Client: The site mixes exposed hydrophobic side chains with charges of both signs, so a binder has to cover greasy surface without stranding a charge. The target is a TusA family sulfurtransferase from an unclassified Psychrobacter, and the binder is a 63-residue minibinder.

Target sequence: MSLSAHTAPTDAQPWLAKLPTEITETLTAPIETFIDGRNLACPMPLLKTKVGLRTVNMGNMLYLLATDPNSQTDIQAFCRQSNLPLYQYTTPNDTTEGFVYHFFILKSQ

Starting binder: SSEVLREFRRLLSYLRERDPSFADRLADRFVEAFEADDPERQRRVIRRFRRDYARKRARRAAQ

Predicted starting complex, target first:
Amino acid sequence: MSLSAHTAPTDAQPWLAKLPTEITETLTAPIETFIDGRNLACPMPLLKTKVGLRTVNMGNMLYLLATDPNSQTDIQAFCRQSNLPLYQYTTPNDTTEGFVYHFFILKSQ
Amino acid sequence: SSEVLREFRRLLSYLRERDPSFADRLADRFVEAFEADDPERQRRVIRRFRRDYARKRARRAAQ
Repeated sequence: MSLSAHTAPTDAQPWLAKLPTEITETLTAPIETFIDGRNLACPMPLLKTKVGLRTVNMGNMLYLLATDPNSQTDIQAFCRQSNLPLYQYTTPNDTTEGFVYHFFILKSQ
Repeated sequence: SSEVLREFRRLLSYLRERDPSFADRLADRFVEAFEADDPERQRRVIRRFRRDYARKRARRAAQ
């Protein structure tokens, strides 16, 4: 696993490992904050993201997981309105039907 | 807390389709009240934005 070259919180690393290497290699900015928003109904993942971004340093990323499909709309709208680059991936949920949505948000403003 | 969050979600969804910048301001103010763990402030934010948006709609309808 080549994720050791990325600066990311320890609890994020198993989740990064589930993504194709090509994807994680294109995420060149450090991941400063990781939010595990799985099993939280919207709007909780959005609220946690807005709180978390306040302490992310310029040029670094916030990494969010969510399982509520409606969080996709929340996060996409937030990033569009805030002019923040958003990178998304979806993986199967290992323990239930459904998906895990991975969001990487670059603090560029 | 669950009831306030549902009200916030409903209002946020409604405003996003009609006035995205107003919806974003709602979310910013609600996050402040959420961080403070202040349910009464959370409710006041929702009331304020409903009232302000109703006033905005009324002004546009009168023009």

How do they meet?

Consultant: All structures and binding effects here are computed predictions, not measurements. The binder's first helix lies against the target's Cys42–Pro43 loop, Met44 and Asp74. Its second runs along the target's Leu47, Lys50, Val51 and Arg54. Each round is compared with the template, the best design so far, and every mutation is in the binder.

Client: Do F30Y and E35W together make the association less stable?

Consultant: Yes, it is predicted to be far less stable. In helix 2, Phe30 rests on the target's Leu47, while Glu35 touches Val51 and forms a salt bridge with Arg54. The variant has no reliable docked arrangement. Tryptophan cannot keep that charge pair and tyrosine adds a hydroxyl beside a hydrophobic contact, so either could be responsible.

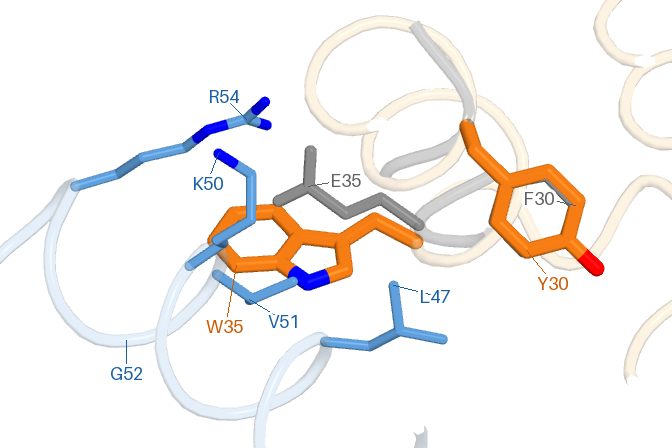
E35W and F30Y overlaid on the template's pose near target Leu47, Val51 and Arg54, with old side chains gray, new ones orange and target residues blue. Only one of the repeated predictions is pictured each time, with dashes for its possible hydrogen bonds; a bond that most other predictions lack is treated as absent in the text.

Client: Is E35R alone a gain, a loss or neutral?

Consultant: A large predicted loss, with no dependable binding mode left. A positive side chain replaces the acid that pairs with the target's Arg54, probably turning attraction into repulsion.

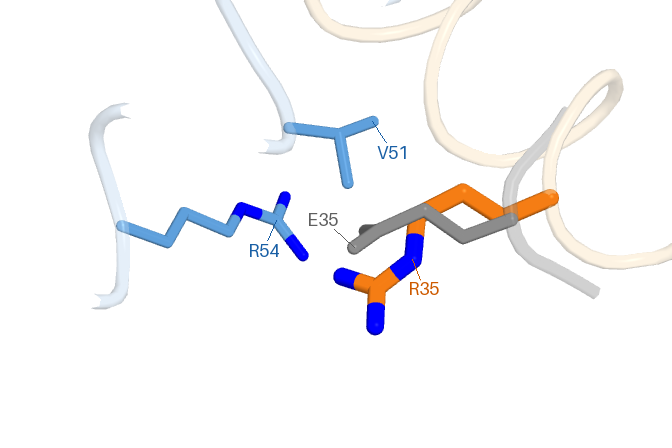
E35R beside target Val51 and Arg54.

Client: If we make S21Q and V31E, do we lose affinity?

Consultant: Yes, predicted affinity falls sharply, and the binder's placement becomes uncertain. Both lie in helix 2, where Ser21 only grazes the target's Gln81 but Val31 sits against Leu47 and Lys50. Burying a carboxylate there is the likelier problem, though this pair cannot establish that.

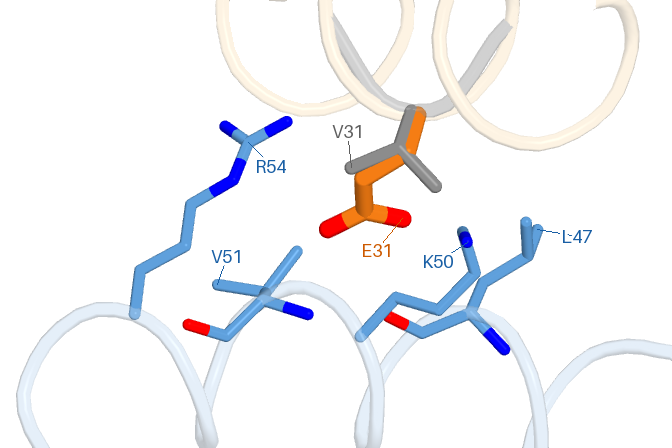
V31E overlaid on the template's pose, with target Leu47, Lys50, Val51 and Arg54.

Client: Would R9M be a step backward?

Consultant: Yes, modelled binding worsens greatly. Arg9, in helix 1, lies over the target's Cys42 and Pro43 and hydrogen-bonds to the Cys42 backbone. Methionine is also long and flexible but lacks the charged, hydrogen-bonding tip, which may be why no convincing complex emerges.

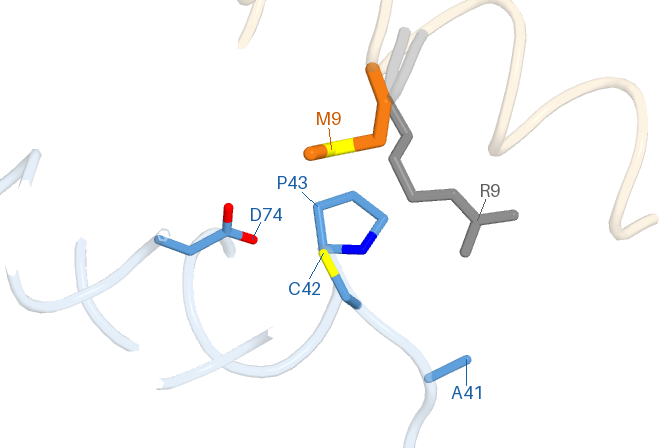
R9M near target Cys42, Pro43 and Asp74.

Client: Briefly, R16Y and binding?

Consultant: It severely impairs predicted binding. From helix 1, Arg16 forms a salt bridge with the target's Asp74 and leans on Ala77. The tyrosine variant finds no clear position on the target. The charge is gone, and a broad, rigid ring may fit this spot badly.

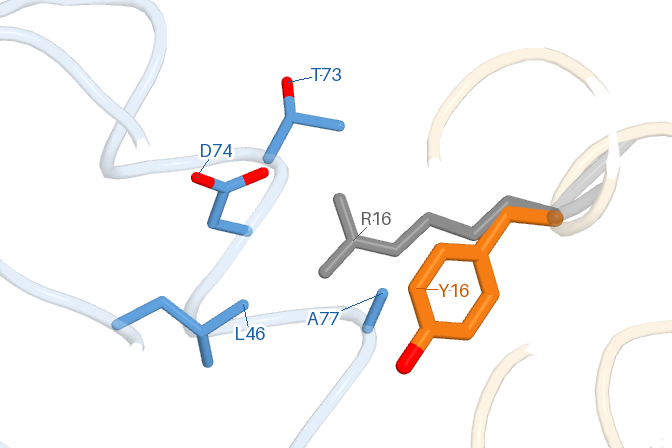
R16Y overlaid on the template's pose, with target Thr73, Asp74 and Ala77.

Client: Does pairing E32H with E35R destabilize the association?

Consultant: Yes, heavily in the prediction, and the docking is unresolved. Glu32, in helix 2, just brushes the target's Arg54, so both acids near that arginine disappear. E35R does severe damage alone, so we learn only that histidine does not rescue it.

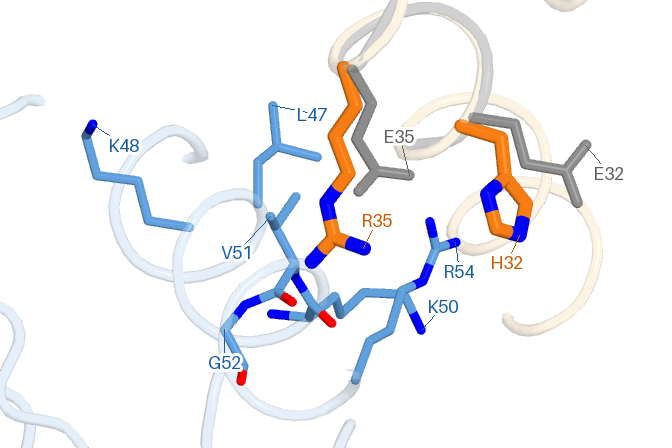
E35R and E32H overlaid on the template's pose, with target Lys50, Val51 and Arg54.

Client: How would you label V31D: gain, loss or neutral?

Consultant: Loss, and a large one as computed. Valine's nonpolar contact with the target's Leu47 and Lys50 gives way to no trustworthy fit. Both acids tried here fare badly despite the nearby lysine, suggesting the position is too sheltered for a charge.

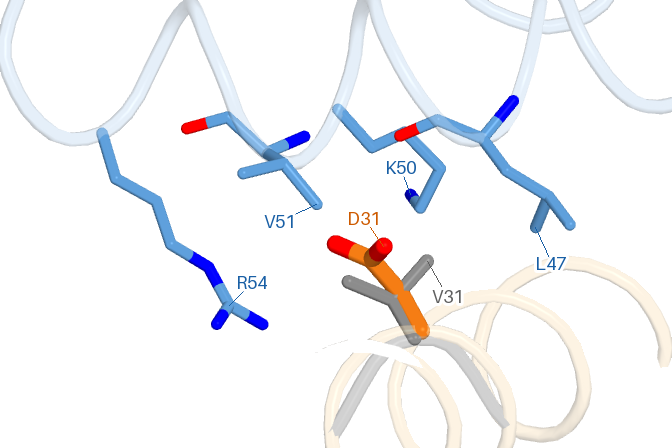
V31D overlaid on the template's pose, with target Leu47 and Lys50.

Client: Do we lose affinity with F30W?

Consultant: Yes, expected affinity drops steeply. Phe30 covers the target's Leu47, whereas the tryptophan variant has no settled orientation. The side chain is still aromatic, so the extra bulk may be more than this space allows.

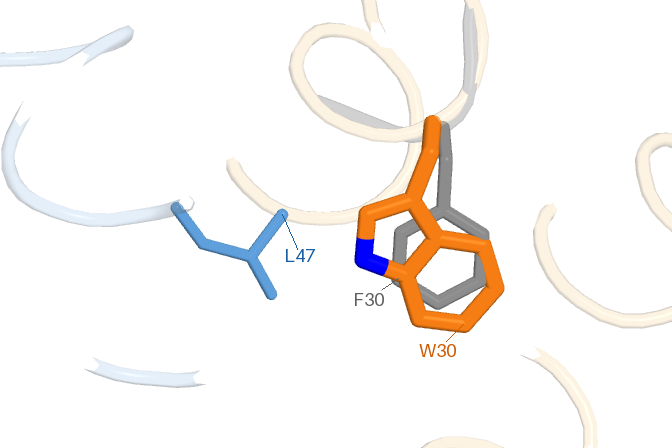
F30W overlaid on the template's pose beside target Leu47.

Client: Is S13H a step backward?

Consultant: No, a predicted step forward. Ser13, in helix 1, has no consistent contact with the target, while histidine hydrogen-bonds to Asp74. Its longer side chain apparently carries a donor within reach of that carboxylate. S13H joins the template.

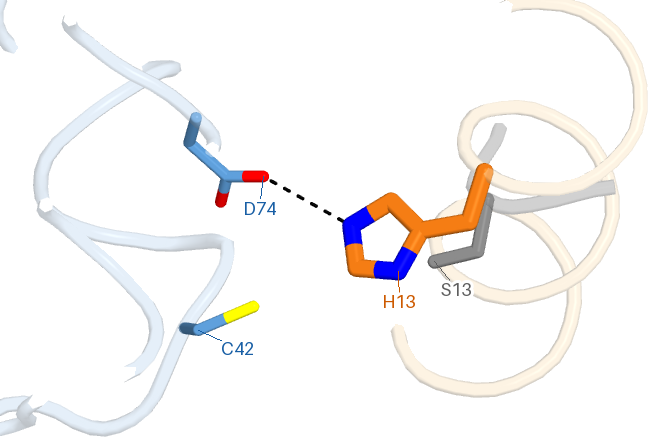
S13H with target Cys42 and Asp74.

Client: In short, what does L12M do to binding?

Consultant: It badly impairs modelled binding, leaving the complex ill defined. Leu12, in helix 1, only skims the target's Leu46, so the contacts do not explain this. Its branched shape might help hold the binder's own helices together.

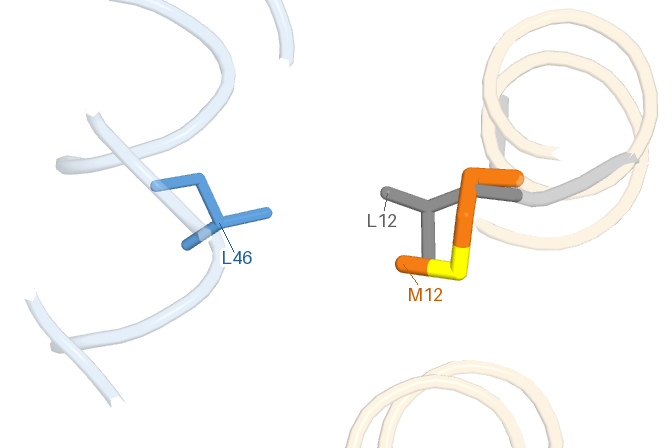
L12M overlaid on the template's pose beside target Leu46.

Client: Does R9W make the complex less stable?

Consultant: Yes, much less stable by prediction, with no credible docking. In this template Arg9 still covers the target's Cys42 and Pro43, though without the backbone hydrogen bond. Methionine and tryptophan both fare poorly, so hydrophobic bulk seems no substitute for arginine's reach and polar tip.

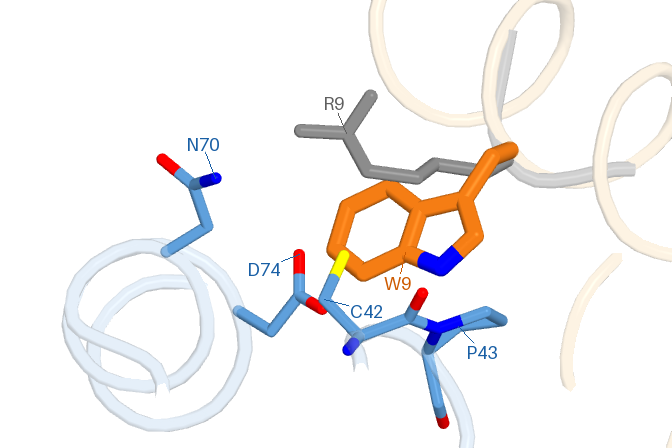
R9W overlaid on the template's pose, with target Cys42, Pro43 and Asp74.

Client: Gain, loss or neutral for A27S?

Consultant: A predicted gain. Ala27, in helix 2, lies against the target's Lys50. Serine keeps that contact and adds a hydrogen bond, its hydroxyl plausibly giving the lysine a partner at little cost in space. The template takes A27S.

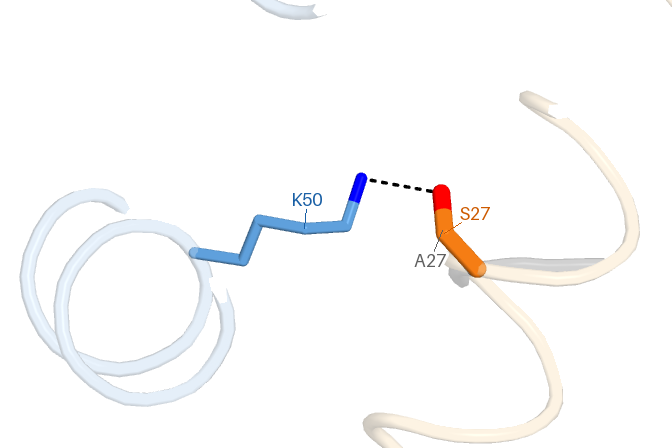
A27S beside target Lys50.

Client: If we make R10D, does affinity fall?

Consultant: No, we gain predicted affinity, and R10D is carried forward. Neither arginine nor aspartate at this helix 1 position touches the target consistently, so contacts offer no explanation. Trimming the positive charge of an arginine-rich binder may help indirectly.

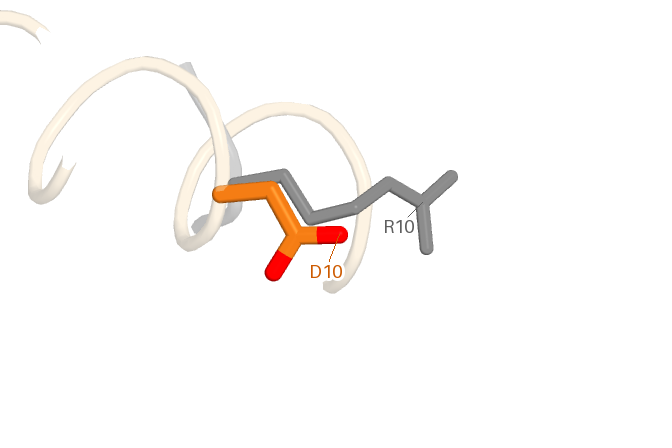
R10D, with no target residue close enough to be drawn.

Client: Would S21K set this binder back?

Consultant: No, the prediction is more like standing still. Lysine, like serine, makes only glancing contact with the target's Gln81, so its charge presumably stays in solvent. The template keeps Ser21.

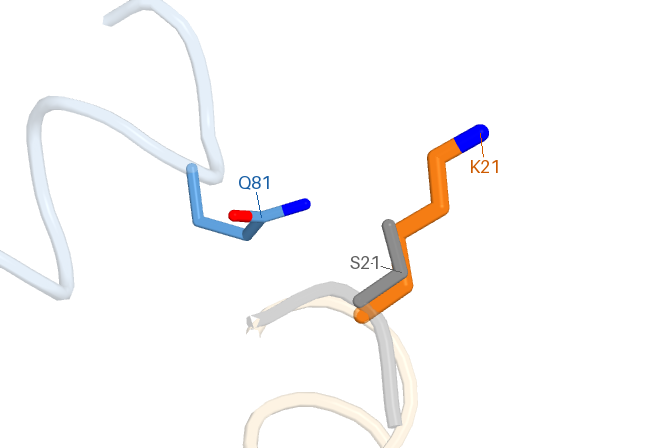
S21K near target Gln81.

Client: Briefly, R16K with F30V?

Consultant: Together they greatly impair computed binding. Lys16 keeps the salt bridge to the target's Asp74 and gains a hydrogen bond and packing with Thr73, but stops packing against Asp74 and Ala77. Val30 still touches Leu47. The target's Lys50 gains a backbone hydrogen bond involving the binder's Asp24 and loses contact with its Val31. Valine may underfill the phenylalanine's space, but neither mutation is tested alone.

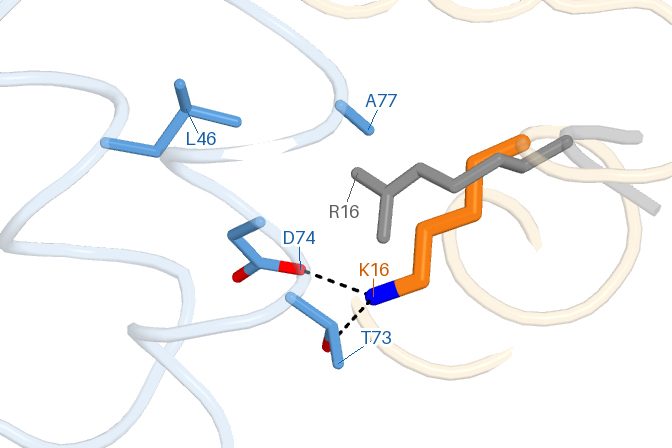
R16K with target Thr73, Asp74 and Ala77.

Client: Does P20A make the association less stable?

Consultant: No, predicted stability is about the same. Proline and alanine at this early helix 2 position both hardly reach the target's Gln81, so the ring seems to matter little. Pro20 stays.

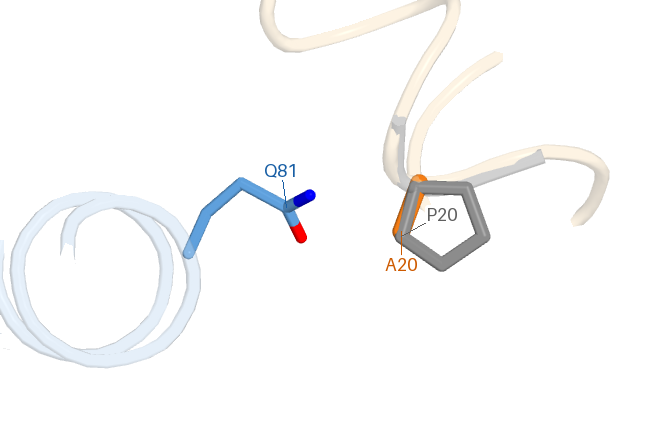
P20A near target Gln81.

Client: What is the label for D24Q with E32D?

Consultant: Gain, as modelled, and both enter the template. In helix 2, Asp24 rests on the target's Gln81, its starting salt bridge to Lys50 already absent. The longer, neutral Gln24 keeps that contact and hydrogen-bonds to Ser82. Asp32 forms a salt bridge with Arg54, which Glu32 only brushes, perhaps because the shorter acid is better placed. Either change, or both, could supply the benefit.

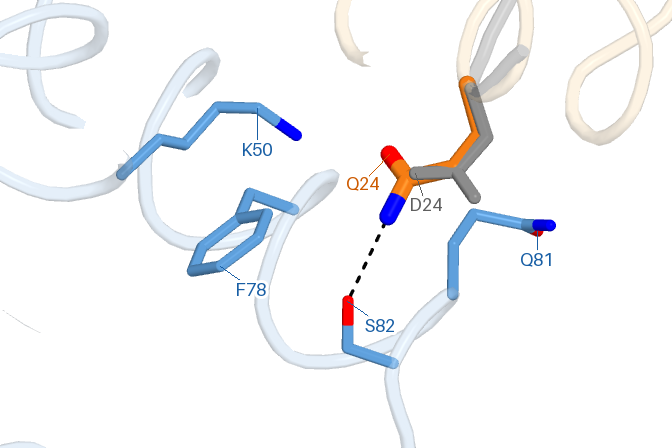
D24Q with target Lys50, Phe78, Gln81 and Ser82.

Client: And with R16N, do we lose affinity?

Consultant: No, predicted affinity is roughly kept. Asparagine gives up the salt bridge to the target's Asp74 and only grazes Ala77, while the binder's Leu5 gains packing on Pro43 and its Ser27 on Lys50. The bridge thus looks dispensable here, perhaps because His13 also serves Asp74, and tyrosine's trouble may lie in its bulk. The template keeps Arg16.

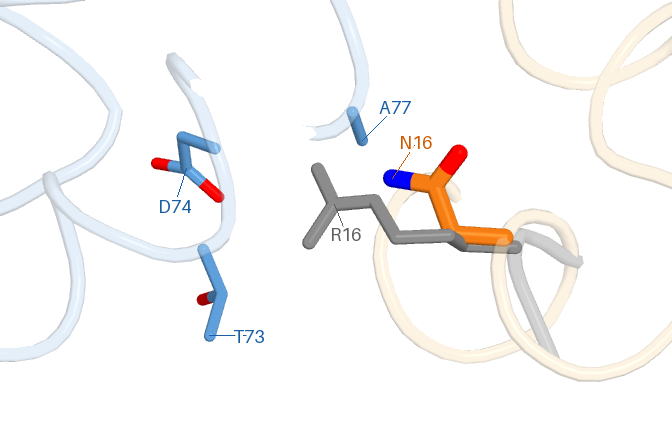
R16N with target Thr73, Asp74 and Ala77.

Client: Which design comes out best?

Consultant: The one carrying R10D, S13H, D24Q, A27S and E32D. It is predicted to bind far better than the start, with a confidently modelled interface.

Final binder: SSEVLREFRDLLHYLRERDPSFAQRLSDRFVDAFEADDPERQRRVIRRFRRDYARKRARRAAQ

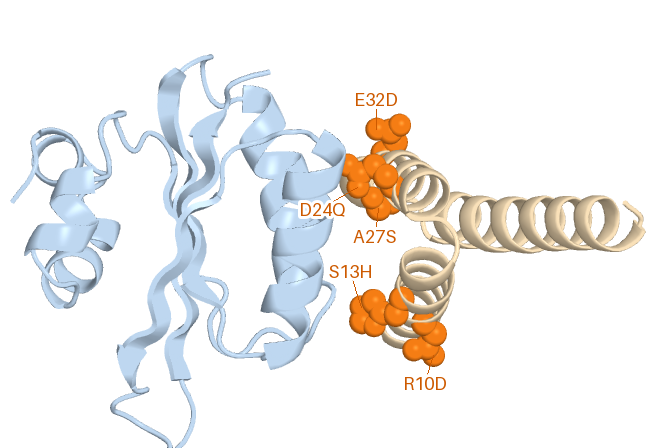
The whole final complex, with the target pale blue, the binder pale orange and side chains that differ from the start as orange spheres.

Client: So what does this target want from a binder?

Consultant: The predictions favor a close-fitting hydrophobic center with matched polar groups around it. The binder's Leu5, Phe8, Phe30 and Phe34 cover the target's Pro43, Met44, Leu47 and Val51, though of these only position 30 is varied. Beside them, the binder's Val31 lies against Lys50 and its Arg9 over the Cys42–Pro43 loop.

Around that center, the target's Asp74 takes a hydrogen bond from His13, Lys50 pairs with Ser27 and Asp28, Arg54 with the acids Asp32 and Glu35, and Ser82 with Gln24. Away from the interface, aspartate is preferred to arginine at binder position 10, while positions 20 and 21 look permissive.

On the binder, the predictions argue against a positive charge at 35, an acid at 31, hydrophobic replacements at 9, methionine at 12 and a larger ring at 30. Position 16 accepts arginine or, in the final design, small polar asparagine, but disfavors tyrosine in the starting one.